The target is part of a non-specific serine/threonine protein kinase from a flowering plant (Mesangiospermae). Its binding site is a largely hydrophobic helical surface, bordered by charged side chains and loops with exposed backbone.

Target sequence: MERKATILMNRYELGRMLGQGTFAKVYHARNLASNQSVAIKVIDKEKVLRVGMIEQIKREISIMRLVRHPNVVQLHEVMASKSKIYFAMEYVRGGELFGRVARGRLKEDAARKYFQQLIGAVDFCHSRGVYHRDLKPENLLVDEHGNLKVSDFGLSALKECQKQDGLLHTTLVHF

The starting design, an 80-residue minibinder, meets this site mainly through two helices.

Starting sequence: MEKKYKVGSVEIRFKPEEESITLIREDGKEKVEFKIPPEPQEALESLVSSVAKELPESEDAGELLFQLLAAGGEERRRRR

In silico complex, binder last:
Amino acid sequence: MERKATILMNRYELGRMLGQGTFAKVYHARNLASNQSVAIKVIDKEKVLRVGMIEQIKREISIMRLVRHPNVVQLHEVMASKSKIYFAMEYVRGGELFGRVARGRLKEDAARKYFQQLIGAVDFCHSRGVYHRDLKPENLLVDEHGNLKVSDFGLSALKECQKQDGLLHTTLVHF
Amino acid sequence: MEKKYKVGSVEIRFKPEEESITLIREDGKEKVEFKIPPEPQEALESLVSSVAKELPESEDAGELLFQLLAAGGEERRRRR
């Protein structure tokens, strides 16, 4: 098991885990047909059904598959099994901006570029009717060319599920 | 209504009614204030709030936020 390659839908060879949240795990993967790297986000279907948001998520997915912007992580396709939903997304090689924070000052030109790219991505999503109130440091990625990429646009319903679970957990901790 | 966030030694204040953001570091010795509409403030506040929750004592994260937002303020002033 641990040494065998996992092949998803006869299309992707799963590799190392890139990250993990409450509702999702993210893996590096290789597209077997193109040999290109992608990121695959895996979500338990039952968790989405439990909060009653599956139809809203479907609508957001259909919008985001058509969305193309240089500073937004591209959603390539969505796949499902009986128990899981899989999002095949653009792989951003440079990783998280905040996870690579250097101890020195950021050059003014680089900071200006990142700010412009961030606001450009936000403005673009707003123009498509997607409002981001849930930007997080893990959503800010930098590619190998030094350009900012914002991930998880269009998954607002899933982020609402995380907030609800967090509030419940916080309440239990106070008892 | 003013919302304040602190990451390391950096403080960031959002004032949507005044359409402004104030950045403060070095124990109050360096302040940058610039005008920005309420809508972009919401997105930036979400980011800053999340960083303050996840990395509250990180000087590197605070410095990055300061540099990122200060550069944005300078760009808006130049464009007038």
């Amino acid at each position: 098991m641990e040494r065998k390659a996992t092949i998803l839908m006869n299309r992707y060879e799963l590799g190392r885990m890139l990250g993990q949240g409450t509702f999702a795990k993210v893996y590096h993967a290789r597209n077997l047909a193109s040999n290109q790297s992608v990121a695959i986000k895996v979500i338990d279907k039952e968790k989405v059904l439990r909060v009653g948001m599956i139809e809203q998520i479907k609508r957001e997915i259909s919008i985001m598959r058509l969305v193309r912007h240089p500073n937004v992580v591209q959603l390539h396709e969505v796949m499902a099994s009986k128990s899981k939903i899989y999002f095949a997304m653009e792989y951003v090689r440079g990783g998280e901006l905040f996870g690579r924070v250097a101890r020195g000052r950021l050059k003014e030109d680089a900071a200006r570029k990142y700010f412009q790219q961030l606001i450009g991505a936000v403005d673009f999503c707003h123009s498509r009717g997607v409002y981001h109130r849930d930007l997080k440091p893990e959503n800010l990625l930098v590619d190998e060319h030094g350009n900012l990429k914002v991930s998880d646009f269009g998954l607002s319903a899933l982020k609402e599920c995380q907030k609800q679970d967090g509030l419940l957990h916080t309440t239990l901790v106070h008892f | 209504m003013e919302k304040k966030y602190k990451v390391g030694s950096v403080e960031i204040r959002f004032k949507p009614e005044e359409e402004s953001i104030t950045l403060i570091r070095e124990d109050g010795k360096e302040k940058v204030e610039f005008k920005i509409p309420p809508e972009p403030q919401e997105a930036l506040e979400s980011l800053v709030s999340s960083v303050a929750k996840e990395l509250p004592e990180s000087e590197d994260a605070g410095e990055l936020l300061f540099q990122l937002l200060a550069a944005g303020g300078e760009e808006r002033r130049r464009r007038r």

All structures and binding effects described here are predicted by computation; none is measured in a laboratory. Every edit is to the binder, and each mutant is built from and compared with the running best, initially the starting design.

## Mutant 1

What do D60M and A71P do in helix 2, where D60 touches target V101 and R103, and A71 touches target A111 and R112?

Predicted binding is greatly reduced, and the binder cannot be placed reliably. Proline may disrupt the helix, though its effect is not separated from the methionine's.

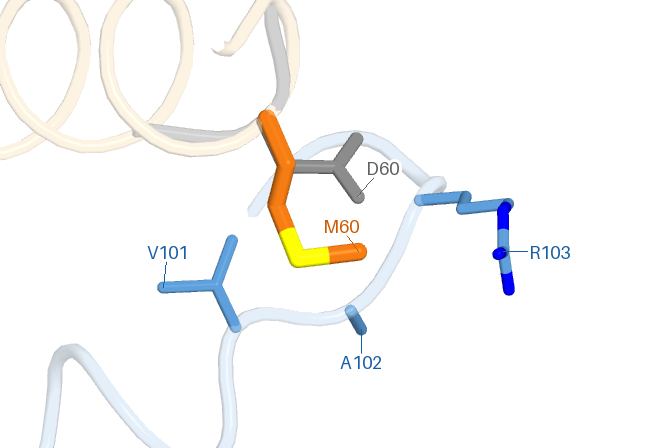
D60M overlaid on the earlier pose near target V101, A102 and R103, with the old side chain gray, the new one orange and target residues blue. Here and below, any dashes link polar atoms that lie close in one sampled model; the discussion ignores those that don't recur across predictions.

## Mutant 2

Binder L44, in helix 1, rests on target F115 and I119, while binder E63, in helix 2, forms a salt bridge with target R105. What follows from L44S and E63K?

The predicted effect is strongly negative, with no dependable pose. Serine offers little hydrophobic surface and lysine could repel the arginine, so either may contribute.

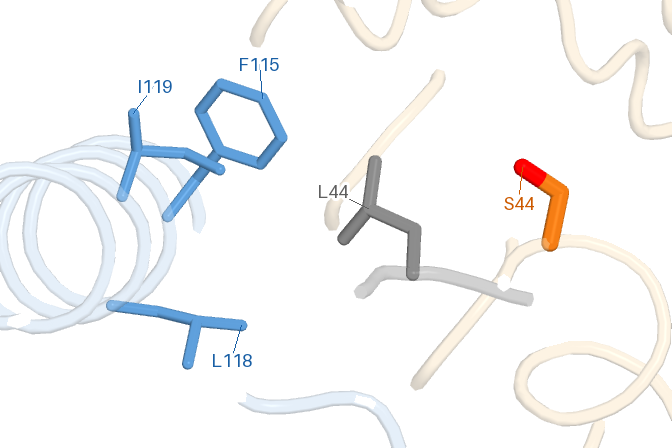
L44S overlaid on the earlier pose beside target F115, L118 and I119.

## Mutant 3

How do L64F and G72A fare in helix 2, where L64 contacts target L97, F98 and L106, and G72 grazes target F115?

Predicted binding is reduced. The new contacts are uncertain; a rigid aromatic ring may fit poorly in leucine's space, but the added methyl of alanine could also matter.

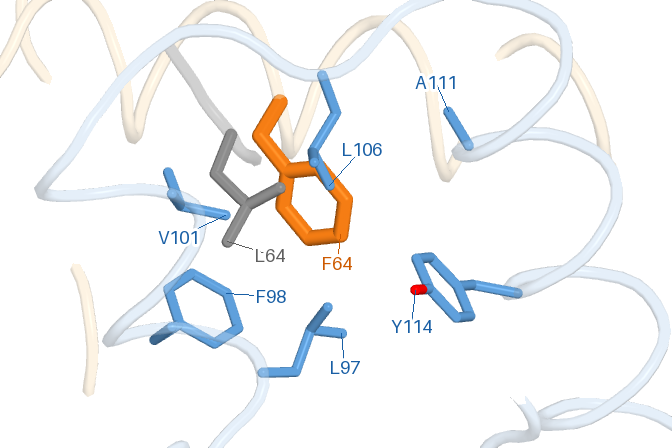
L64F among target L97, F98, V101, L106, A111 and Y114.

## Mutant 4

In helix 2, A61 brushes target F98 and V101, and binder E63 pairs with target R105. What happens with A61Q and E63P?

Predicted binding is sharply reduced, and no clear pose emerges. Proline removes both a negative charge and a helical backbone hydrogen bond, making it a plausible but unproven cause.

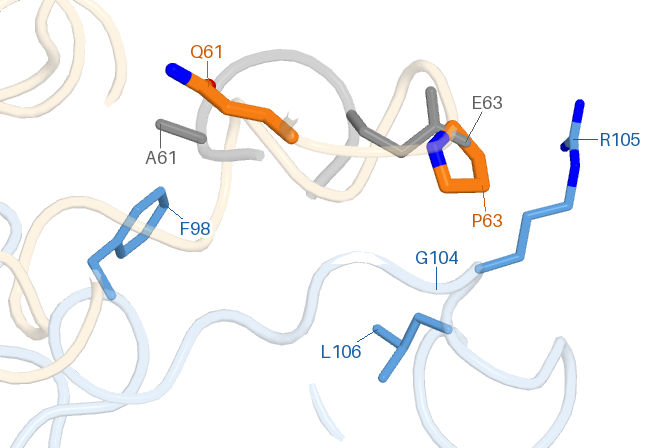
E63P and A61Q overlaid on the earlier pose near target F98, G104, R105 and L106.

## Mutant 5

What comes of L65A, Q67K and R76N in helix 2, where L65 meets target F98, Q67 meets target R105 and L106, and R76 has no lasting contact?

The predicted effect is negative, and the binder's placement is uncertain. Alanine may cover the aromatic ring less well, or lysine may be unwelcome beside the arginine.

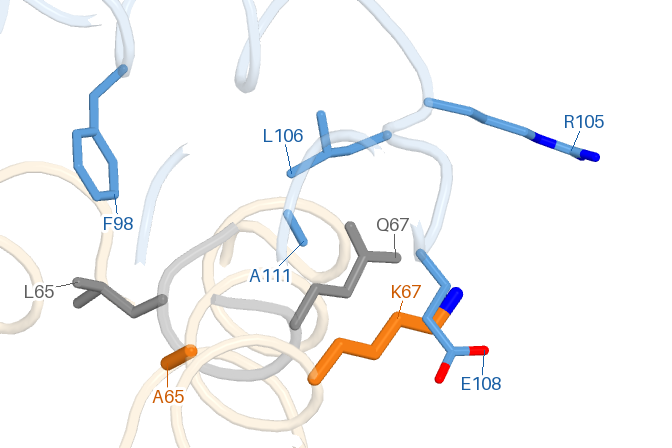
Q67K and L65A with target F98, R105, L106, E108 and A111.

## Mutant 6

S46, in helix 1, touches target R133 and hydrogen-bonds to the backbone of target R133, D134 and L135. E74, in helix 2, just reaches target E108. What do S46Q and E74D change?

Predicted binding is improved, and this mutant becomes the running best. Binder Q46 lies against target R133 and bonds to the backbone of target D134 and L135. Binder D74 sits near the like charge of target E108, while binder R25 is no longer close to target R105. Glutamine's longer reach may suit the loop, but neither edit is tested alone.

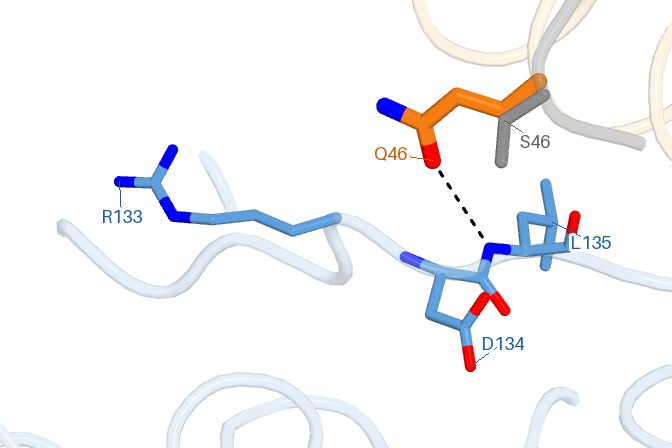
S46Q beside target R133, D134 and L135.

## Mutant 7

In helix 2, A61 and R76 make only glancing contact with target F98 and I119, respectively. How does the design respond to A61L and R76Y?

The predicted effect is strongly negative. No trustworthy pose remains, and the faint original contacts do not explain the loss.

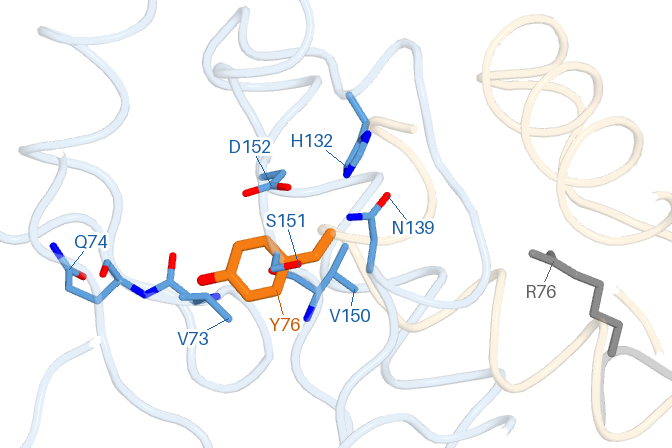
R76Y overlaid on the earlier pose, with target V73, Q74, H132, N139 and D152.

## Mutant 8

Binder L44 contacts target F115 and I119, binder L64 contacts target F98, V101 and L106, and binder E75 forms a salt bridge with target R112 and a hydrogen bond with target Q116. What about L44A, L64I and E75D together?

Predicted binding is greatly reduced, leaving the pose unresolved. Shorter side chains at binder positions 44 and 75 may fall short of their partners; the isoleucine's part is unclear.

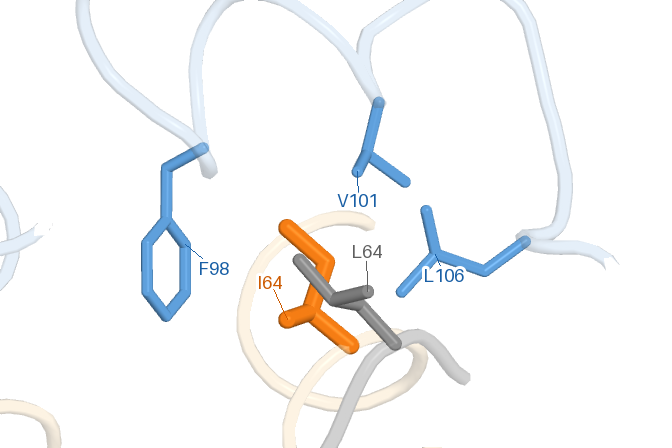
L64I beside target F98, V101 and L106.

## Mutant 9

What do L68Y and E75R do in helix 2, where L68 lies on target Y114 and F115, and E75 engages target R112 and Q116?

They have a large negative predicted effect, and the new contacts cannot be established. Tyrosine may force a bulky, polar-tipped ring into a hydrophobic space, while arginine could turn a salt bridge into repulsion.

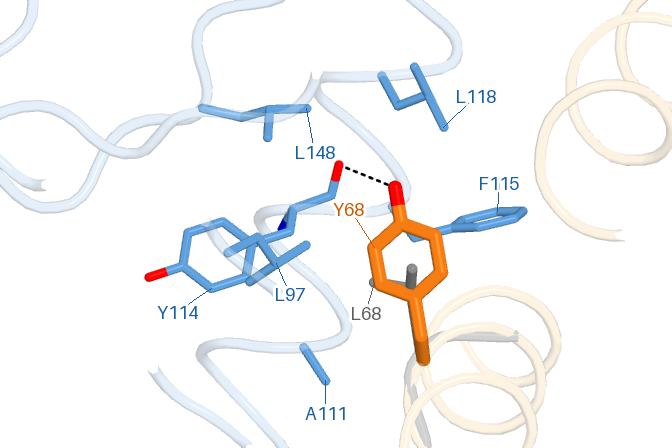
L68Y among target L97, A111, Y114, F115, L118 and L148.

## Mutant 10

Binder L68 touches target Y114 and F115, binder L69 also touches that phenylalanine, and binder D74 lies near target E108. What results from L68W, L69A and D74S?

Predicted binding is much reduced, with no reliable placement. Tryptophan may be too large for the leucine's space, and alanine may give up neighbouring contact, though no edit is isolated.

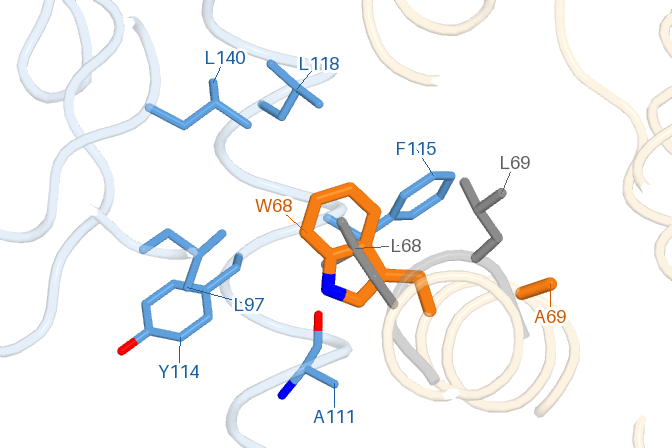
L68W and L69A with target L97, A111, Y114, F115, L118 and L140.

## Mutant 11

How do P40Q and G73A fare, given that P40 in helix 1 skims target I119 and G73 in helix 2 has no stable contact?

The predicted effect is positive, and both edits join the running best. Binder Q40 rests against target I119 and D123 and hydrogen-bonds to the aspartate. Binder A73 stays off the target, and binder L69 loses contact with target F115. The gain could come from the new bond, or from steadier helices once proline and glycine are replaced.

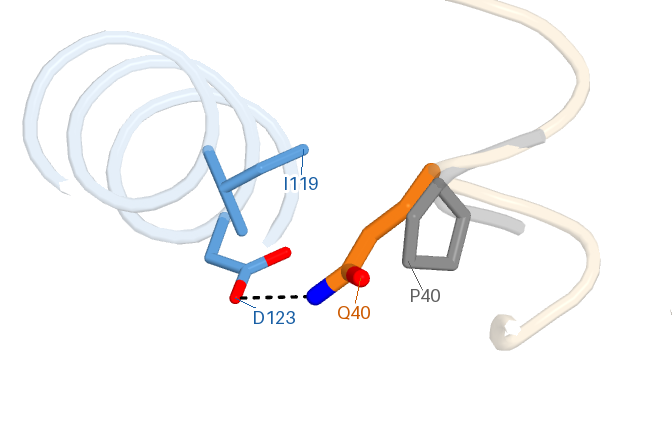
P40Q beside target I119 and D123.

## Mutant 12

V51, in helix 1, touches target F98 and P137. In helix 2, D60 touches target A102, and L64 touches target L97, F98, V101 and L106. What happens with V51A, D60N and L64I?

Predicted binding is improved, and all three edits are carried forward. Binder N60 lies against target R103 and hydrogen-bonds to the backbone of target F98, V101, R103 and G104. Binder A51 keeps target P137, and binder I64 keeps target F98 and V101. Binder L55 replaces E54 against target P137, while binder E63 and Q67 gain contacts with target G104.

Unlike aspartate, asparagine's side chain can donate hydrogen bonds as well as accept them, which probably suits this loop. The other edits may help the helices settle into place.

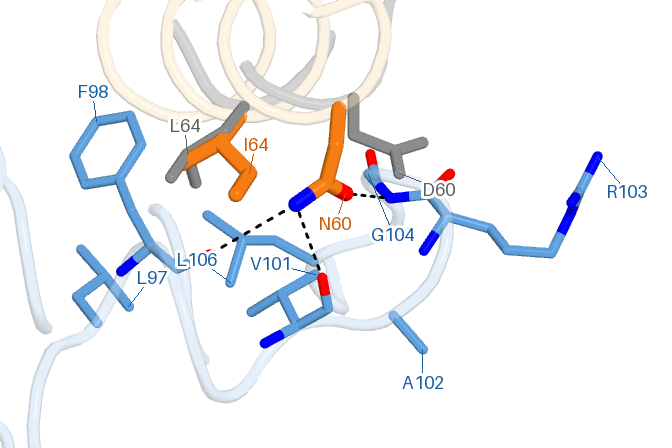
L64I and D60N with target L97, F98, V101, A102, R103, G104 and L106.

## Mutant 13

What is the effect of E19R, N60V and F66W, when N60 bonds to the target backbone around G104, and neither E19 in strand 3 nor F66 in helix 2 has a steady contact?

Predicted binding is greatly reduced. Binder V60 only grazes target V101, A102 and G104, and the other new residues remain off the target. Binder Q46 also loses its bonds to target R133 and D134 and its packing against target L135. Valine's side chain cannot hydrogen-bond, which probably explains part of the loss.

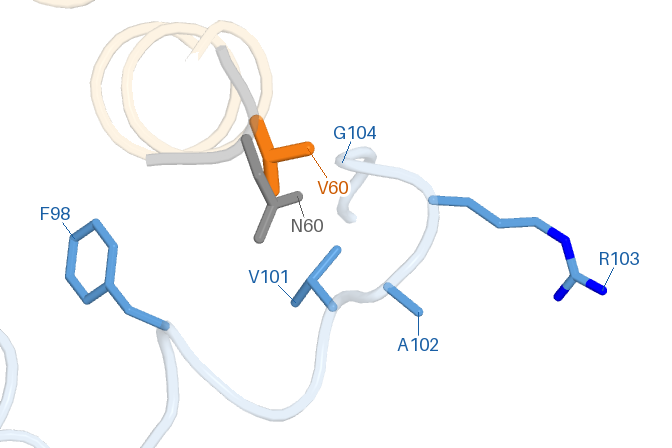
N60V near target F98, V101, A102, R103 and G104.

## Mutant 14

What if N60V, replacing the same backbone-binding asparagine, comes with D27A, at a binder loop position that has no regular target contact?

The predicted effect is negative. Binder V60 touches target R103 without the hydrogen bonds. Binder Q46 loses the same contacts as in mutant 13, though it gains a bond to the backbone of target H132. Two losses sharing N60V suggest that the asparagine matters, without isolating it.

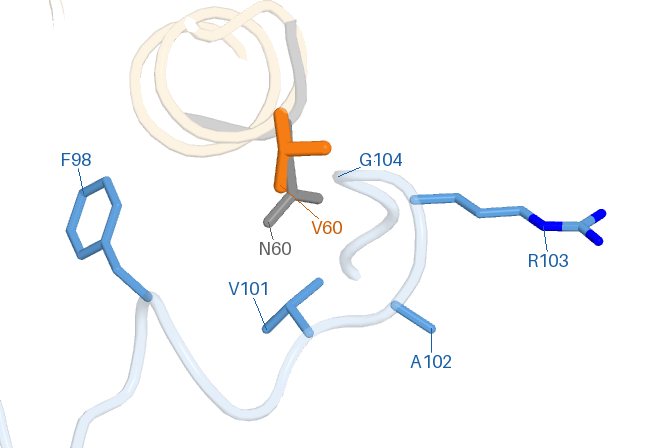
N60V with target F98 and the loop from V101 to G104.

## Mutant 15

In helix 2, I64 sits against target F98 and V101, and G72 lightly touches target F115. What do I64N and G72R bring?

Predicted binding is sharply reduced. Binder N64 contacts target F98 and L106 and bonds to the backbone of target G104 and L106, while binder R72 lies on target F115. Binder N60 loses its bond to target V101 and its packing against target R103, and binder Q46 trades a bond with target R133 for one with H132. The new bonds may not repay the cost of putting polar groups against hydrophobic surface.

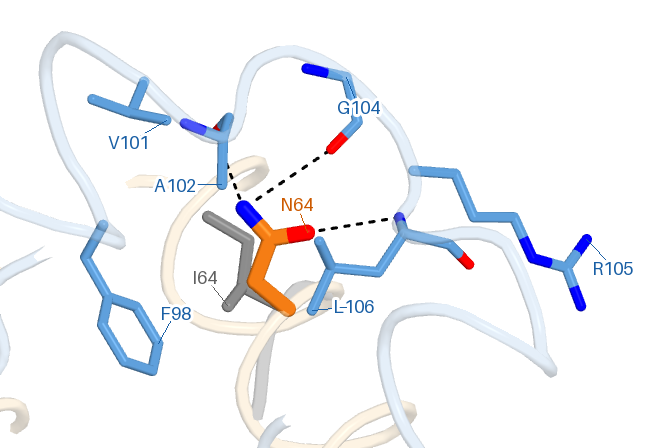
I64N among target F98, V101, A102, G104, R105 and L106.

## Mutant 16

How do K6R and A61H fare, when K6 in strand 1 has no consistent contact and A61 in helix 2 rests on target F98?

Predicted binding is essentially unchanged, so the running best stays. Binder H61 reaches target F98 and P137, but binder L55 leaves that proline and binder N60 no longer lies against target R103. Binder E54 is no longer near target E138. Gains and losses may cancel.

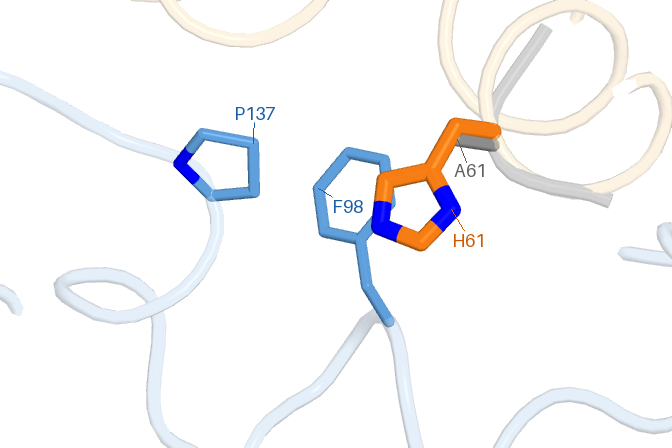
A61H beside target F98 and P137.

## Mutant 17

Binder L44 touches target I119, binder E54 lies near the like charge of target E138, and binder A71 meets target A111 and R112. What follows from L44F, E54R and A71L?

The predicted effect is strongly negative, despite new contacts. Binder F44 meets target F115, L118 and I119. Binder R54 forms a salt bridge with target E138 but approaches the positive target K136. Binder L71 touches target E108 and A111, with a backbone hydrogen bond to target R112.

Meanwhile, binder Q46 and N60 lose bonds to target R133 and R103, respectively, and binder L55 leaves target P137. The larger side chains may shift the helices and loosen their hold on both loops.

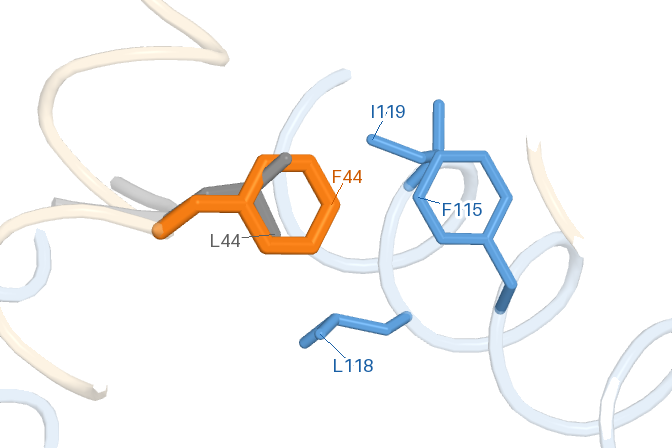
L44F beside target F115, L118 and I119.

## Mutant 18

What do A61H and R76M do in helix 2, where A61 contacts target F98 and R76 has no persistent partner?

Predicted binding is about unchanged, and neither edit is kept. Binder H61 again touches target F98 and P137, and binder M76 and E75 reach target F115. Binder L55 and N60 lose the same packing as in mutant 16, suggesting another roughly even exchange.

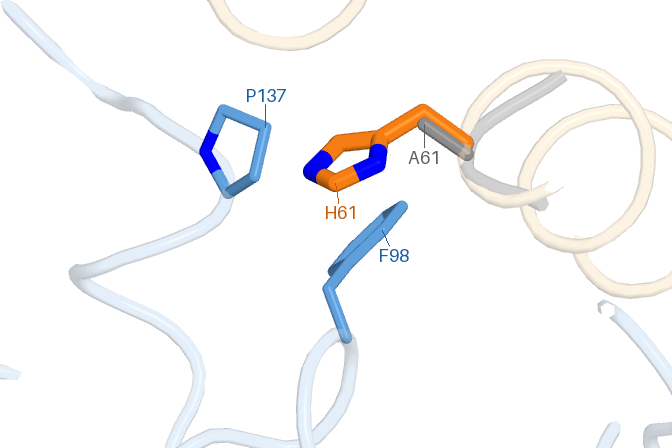
A61H with target F98 and P137.

## Which design is best overall?

Mutant 12 is, with predicted binding greatly improved over the start and a confidently modelled interface. It carries P40Q, S46Q, V51A, D60N, L64I, G73A and E74D.

Final sequence: MEKKYKVGSVEIRFKPEEESITLIREDGKEKVEFKIPPEQQEALEQLVSSAAKELPESENAGEILFQLLAAGADERRRRR

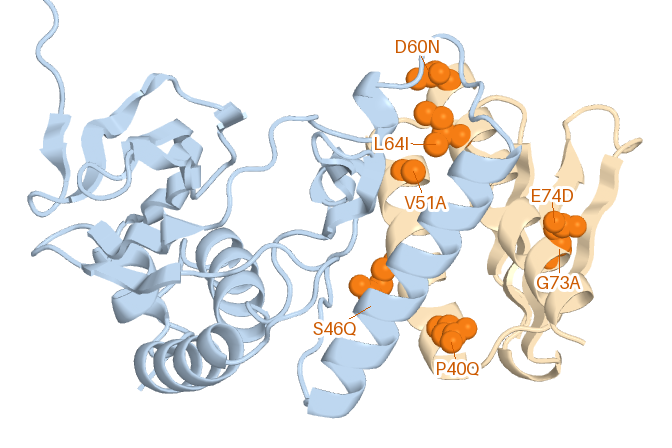
The whole final complex, with the target pale blue, the binder pale orange and side chains that differ from the start as orange spheres.

## What does this target want from a binder?

The predictions favor a core of small and medium aliphatic side chains. Binder A43 and L44 cover target V122 and I119; binder L47, A51 and L55 gather around target P137; binder I64 and L65 meet target F98; and binder L68 and A71 meet target Y114, F115 and A111.

Around that core, they favor neutral amides that form hydrogen bonds: binder Q40 to target D123, binder Q46 to the target backbone from R133 to L135, and binder N60 and Q67 to the target backbone around G104. Acidic residues at binder positions 74 and 75 appear to suit target R112 and Q116, and histidine is tolerated at binder position 61.

Because edits always come in groups, these preferences are inferences. The predictions argue against proline in helix 2, aromatic rings at binder positions 44, 64 and 68, small or polar residues at 44, asparagine at 64 and valine at 60. They also disfavor extra contacts that come at the cost of hydrogen bonds to the target's two loops.